The target was human mitochondrial mRNA pseudouridine synthase RPUSD3.

Target sequence: LGVRPVPEDAGFGTEARHQRQPRGSCQRSGPLGDQPFAGLLPKNLSREELVDALRAAVVDRKGPLVTLNKPQGLPVTGKPGELTLFSVLPELSQSLGLREQELQVVRASGKESSGLVLLSSCPQTASRLQKYFTHARRAQRPTATYCAVTDGIPAASEGKIQAALKLEHIDGVNLTVPVKAPSRKDILEGVKKTLSHFRVVATGSGCALVQLQPLTVFSSQLQVHMVLQLCPVLGDHMYSARVGTVLGQRFLLPAENNKPQRQVLDEALLRRLHLTPSQAAQLPLHLHLHRLLLPGTRARDTPVELLAPLPPYFSRTLQCLGLRLQ

Starting nanobody, numbered sequentially: EVQLVESGGGLVKPGGSLRLSCAASGFTFSNYAAAWFRQAPGKEREFVSAISWSGSTYYADSVKGRFTISRDNAKNSLYLQMNSLRAEDTAVYYCAATPGYEDFYSTHEYDYWGQGTLVTVSS

All structures and binding outcomes here were predicted by modelling the two proteins together, and none was measured.

The first variant, D61K + T98E + H108F, had much stronger predicted binding than the starting nanobody and became the running best. The start could not be placed reliably on the target, so there were no old contacts to compare. Now framework Lys61 lay against target Glu102, and Glu98 in CDR3 formed a salt bridge with target Lys192, while Phe108 had no consistent partner. Both new charges plausibly suited their neighbours, but the three changes could not be credited separately.

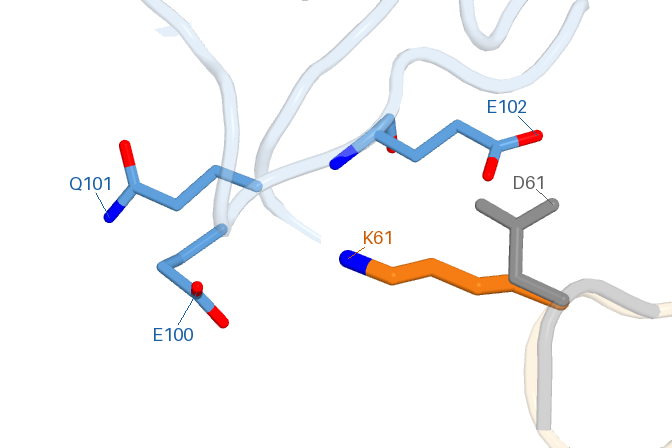
D61K near target Glu100, Gln101 and Glu102, with the old binder overlaid on the new pose, the old side chain gray, the new one orange and target residues blue. Throughout, dashed lines are the polar contacts of just the one model drawn; the text goes by what most predictions agree on, which may be fewer bonds.

N31R, in CDR1, made predicted binding much weaker and was dropped. Asn31 had hydrogen-bonded to the backbone of target Glu189. Arginine still touched that residue, but bonded instead to the target's Leu167 backbone and formed a salt bridge with its Glu168. Meanwhile, binder Ser56 and Thr57 lost target Gly78, and binder Tyr59 lost target Phe86. Accommodating the long side chain may have cost more than the salt bridge returned.

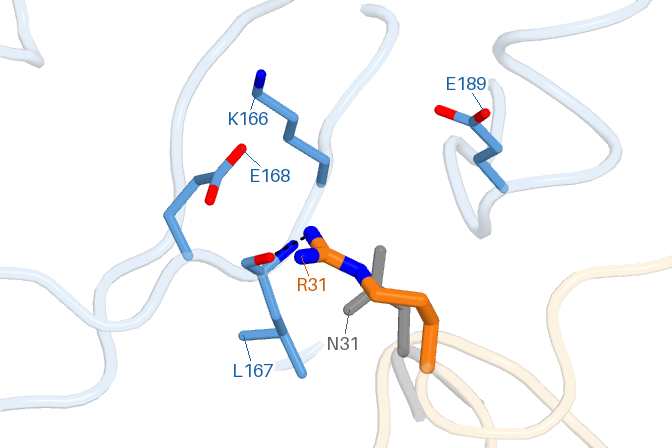
N31R beside target Lys166, Leu167, Glu168 and Glu189.

With E98T + S106D + T107S, predicted binding was also much weaker than for the running best. Threonine at 98 gave up the salt bridge to target Lys192, Asp106 came to rest on target Gln130, and position 107 remained without a partner. The binder shifted as well. The missing salt bridge was a reasonable suspect, though no variant tested it alone.

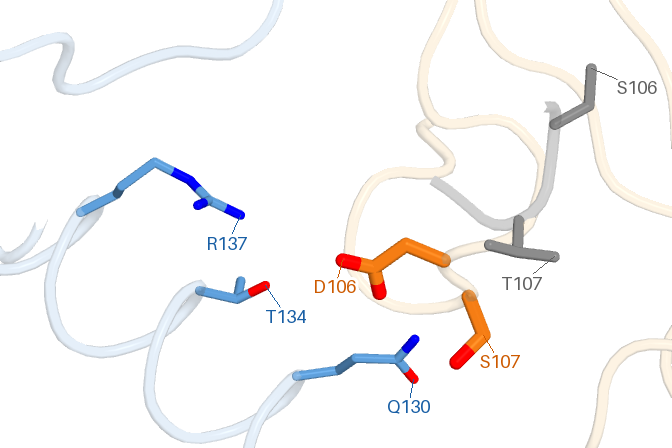
S106D and T107S near target Gln130, Thr134 and Arg137, with the old binder overlaid on the new pose.

Y101L + S106D weakened predicted binding and was not kept. Tyr101 had packed against target Val217, which leucine only grazed, and Asp106 again met target Gln130. The pose moved, breaking the backbone hydrogen bond between binder Thr57 and target Gly78. Either the reduced packing or the shift could have contributed.

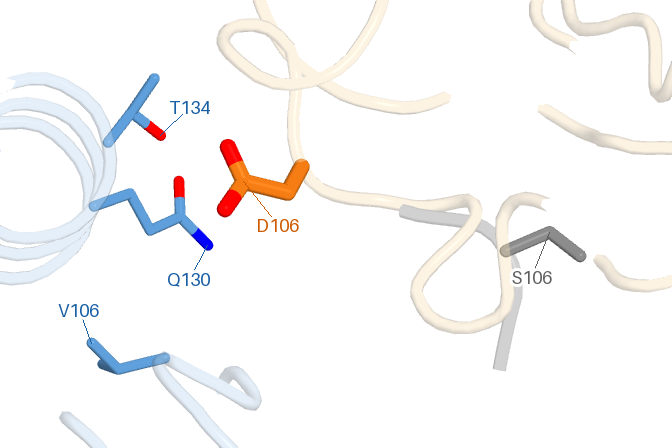
S106D near target Val106, Gln130 and Thr134, with the old binder overlaid on the new pose.

S106D alone gave slightly stronger predicted binding and joined the running best. Where serine had made no lasting contact, aspartate formed a salt bridge with target Arg107, and its backbone hydrogen-bonded to target Arg137. An acid seemed to suit this basic patch, although the loss of backbone bonds from binder Gly100 and Glu102 to target Ser219 may have limited the gain. This suggested that the previous two setbacks depended on the accompanying changes.

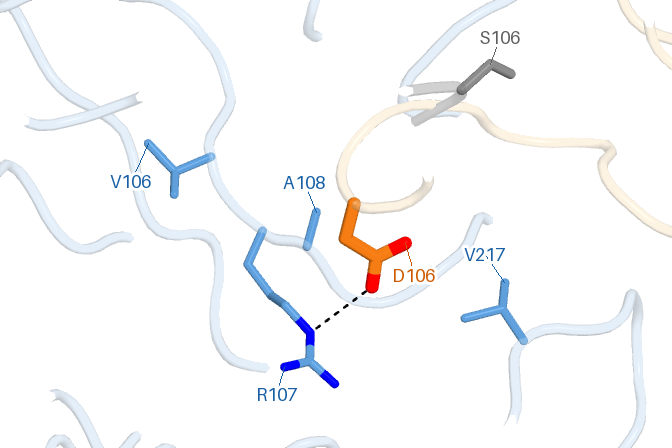
S106D near target Val106, Arg107, Ala108 and Val217, with the old binder overlaid on the new pose.

Next came F108H, and predicted binding was weaker, so phenylalanine stayed. Phe108 had by now settled against target Gln130, whereas histidine lay against target Thr134 and Val217. Binder Tyr101 lost its own contact with that valine, and binder Asp103 lost a hydrogen bond to target Thr77. In this background, the larger, nonpolar ring may have held CDR3 in a more favorable arrangement.

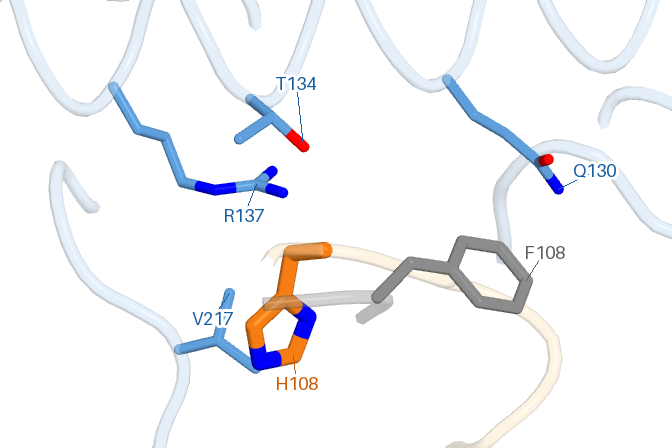
F108H among target Gln130, Thr134, Arg137 and Val217.

D106S + T107S + F108D left predicted binding much weaker and was discarded. Ser106 gave up the bonds to target Arg107 and Arg137, Ser107 lost a faint touch on target Val217, and residue 108 moved from target Gln130 to Thr134 and Arg138. A new salt bridge between binder Asp111 and target Arg138 apparently did not make up for removing both the acid at 106 and the ring at 108.

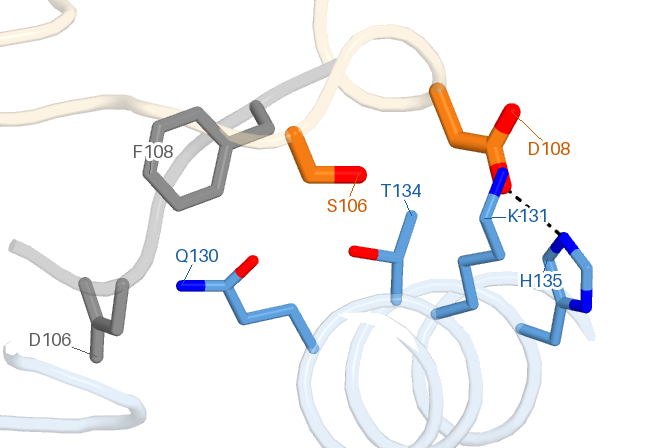
F108D and D106S near target Gln130, Lys131, Thr134 and His135, with the old binder overlaid on the new pose.

Predicted binding for S56D + F108H was weaker than for the running best. Asp56 kept serine's contact with target Gly78 and added Lys79, while His108 spread along the target helix from Ser127 to Thr134. However, the binder shifted, and its Glu44 lost a salt bridge to target Lys131. Since F108H had already been unfavorable alone, this said little about Asp56.

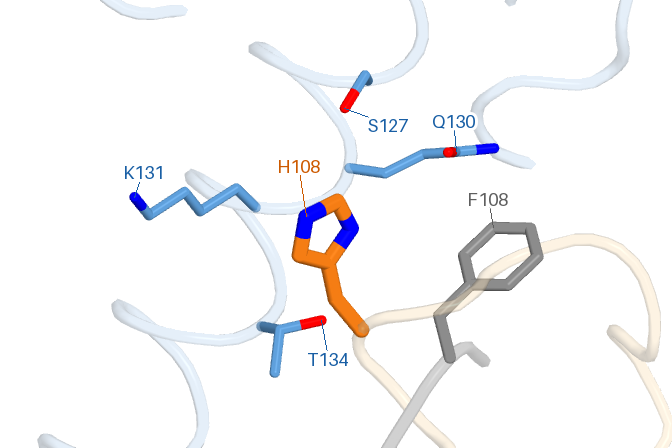
F108H beside target Ser127, Gln130, Lys131 and Thr134.

Y105V left predicted binding essentially unchanged, and tyrosine was retained. Tyr105 had packed against target Val76, Val105, Arg107 and Ala108 and hydrogen-bonded to the target backbone, yet valine held none of these contacts. New packing elsewhere, including binder Trp53 on target His169, may have compensated, but the contacts did not really explain the tolerance. A well-connected residue is not necessarily an essential one.

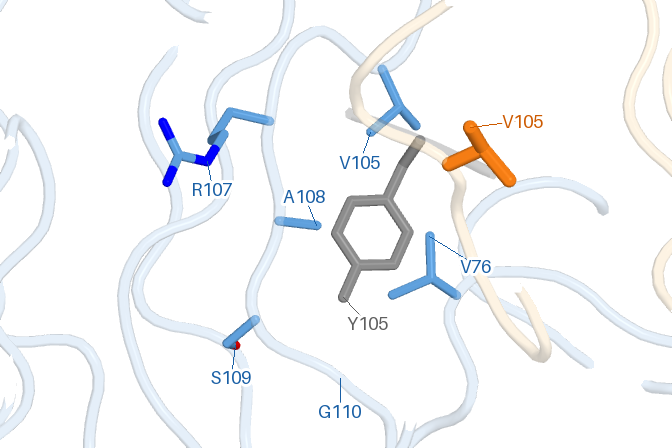
Y105V near target Val76, Val105, Arg107, Ala108 and Gly110.

K61R + E102D + D103E + F108H strengthened predicted binding slightly, and all four changes were carried forward. Arg61 kept lysine's contacts with target Glu102 and added Ser121 and Pro123. Binder Asp102 made a backbone hydrogen bond to target Ser219, previously only brushed. The longer Glu103 traded a bond to target Thr77 for bonds to the target backbone at Val76 and Lys111. His108 lost target Gln130 and scarcely reached Val217, so the other changes probably offset a cost there.

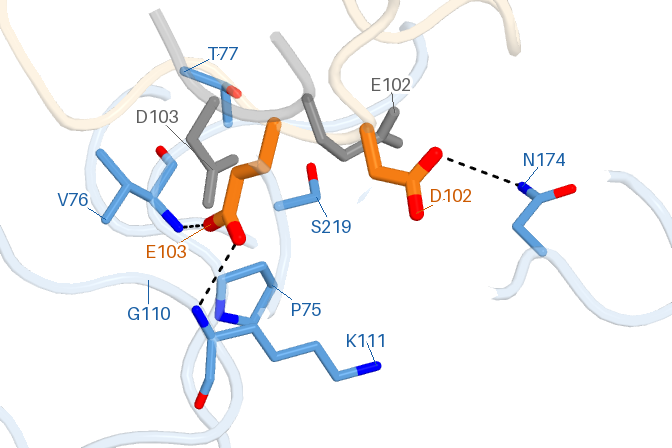
D103E and E102D near target Pro75, Val76, Thr77, Lys111 and Ser219.

S56L + G100A + D106Y produced much weaker predicted binding and was set aside. Leu56 touched target Lys79 but had no hydroxyl to keep serine's hydrogen bonds to target Thr77 and Gly78. Ala100 sat more firmly on target Leu167 than glycine had. Tyr106 gave up aspartate's salt bridges to target Arg107 and Arg137 for almost no contact. The pose shifted too, and binder Phe27 and Tyr32 lost target Leu188, leaving several possible causes.

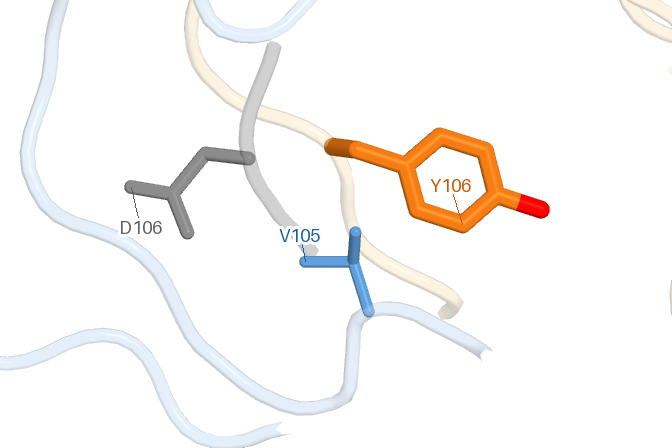
D106Y near target Val105, with the old binder overlaid on the new pose.

For W53I + S56K + D106L + E109W, predicted binding was weaker, and the running best stood. Trp53 had covered target Leu167, Glu168, His169 and Asn174, a surface the smaller isoleucine hardly reached. Lys56 lost serine's hydrogen bonds, and Leu106 exchanged its salt bridges for contact with target Gln130. Trp109 still lay against target Thr134 and Arg138 but could not pair with the arginine's charge. Each change removed something, so none could be singled out.

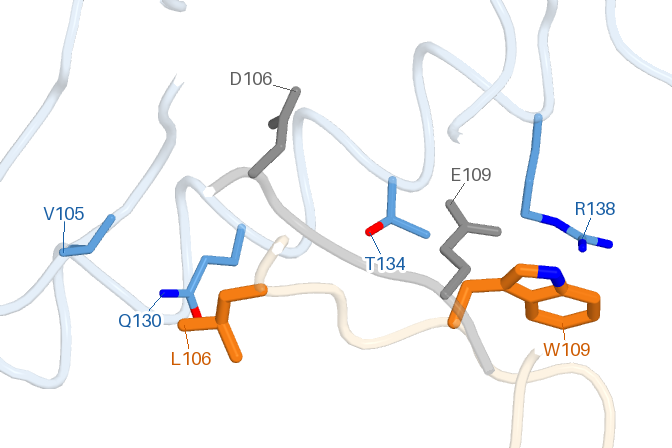
D106L and E109W near target Val105, Gln130, Thr134 and Arg138, with the old binder overlaid on the new pose.

N31H + S56E + Y101L + T107A had slightly stronger predicted binding and became the running best. His31 preserved asparagine's contacts with target Glu189. In a shifted pose, Glu56 left target Thr77 and Gly78 for Lys79, a plausible charge match, though no salt bridge appeared. Leu101 lost most of tyrosine's packing on target Val217 and Phe218, and Ala107 lost threonine's contacts with target Gln130 and Arg137. These contacts, mostly losses, did not explain the gain.

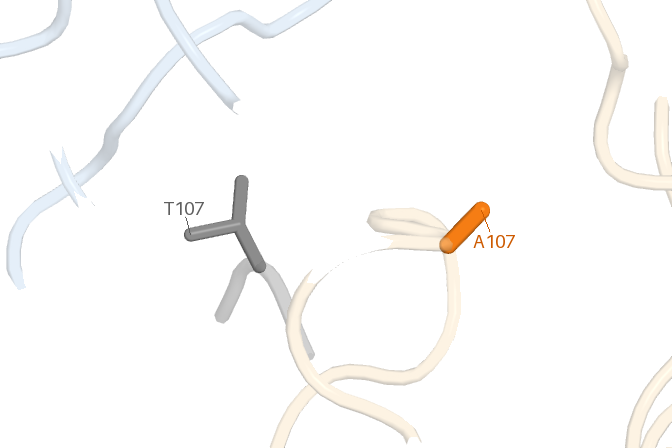
T107A, with the old binder overlaid on the new pose and no target residue close enough to draw.

H31R + E56D + Y110F weakened predicted binding and was not adopted. Asp56 touched target Lys79 as glutamate had, and neither ring at 110 had a steady partner. Arg31 again swapped the backbone bond at target Glu189 for bonds to Leu167 and Glu168, while binder Phe27 and Tyr32 lost their packing on target Leu188. Given the earlier N31R result, arginine was the likeliest cause.

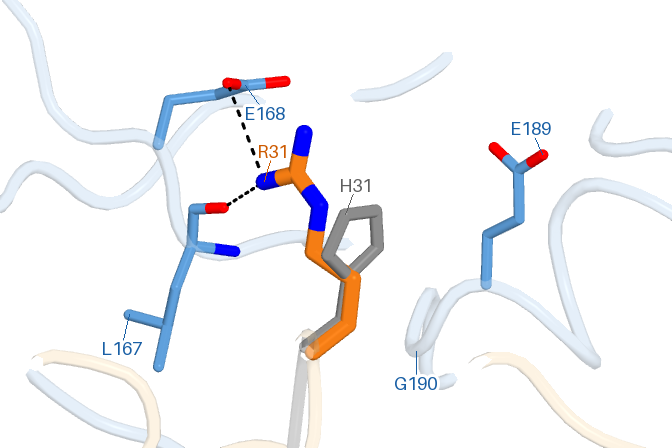
H31R beside target Leu167, Glu168, Glu189 and Gly190.

The best design overall carried N31H + S56E + D61R + T98E + Y101L + E102D + D103E + S106D + T107A, and its predicted binding was much stronger than the start's, with a confidently modelled interface.

Final sequence: EVQLVESGGGLVKPGGSLRLSCAASGFTFSHYAAAWFRQAPGKEREFVSAISWSGETYYARSVKGRFTISRDNAKNSLYLQMNSLRAEDTAVYYCAAEPGLDEFYDAHEYDYWGQGTLVTVSS

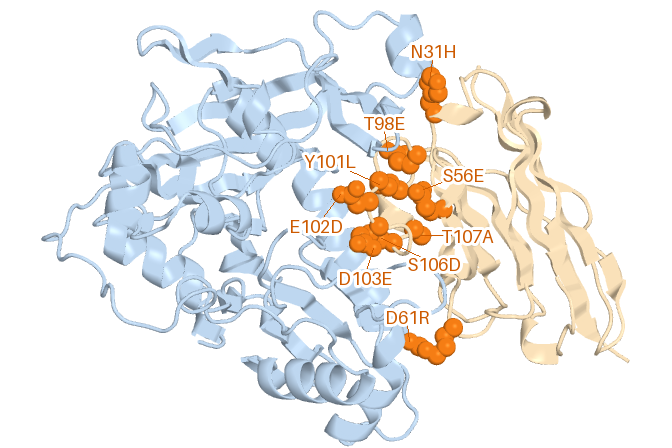
The final complex, with the target pale blue, the binder pale orange and side chains that differ from the start as orange spheres.

Taken together, the predictions favored a binder that engaged this target through all three CDRs and part of the framework. In CDR1, that meant aromatic Phe27 and Tyr32 against target Leu188, with asparagine or histidine at 31 bonding to the backbone of target Glu189. In CDR2, the broad ring of Trp53 covered the target strand from Leu167 to His169. The better designs also matched charges, placing a basic residue at 61 beside target Glu102 and glutamate at 98 against target Lys192, though neither was tested alone.

Aspartate at 106 was the only isolated change to strengthen predicted binding, and then only slightly. Every variant that removed it fared worse, although in the final pose it touched target Gln130 instead of the arginines. Position 105 accepted tyrosine or valine, and 108 preferred phenylalanine in a direct comparison but tolerated histidine alongside other changes.

The predictions argued against arginine at 31 and against combinations that stripped the acids from 98 or 106 or the ring from 53. They also discouraged trusting a new salt bridge without checking what the rest of the interface had lost.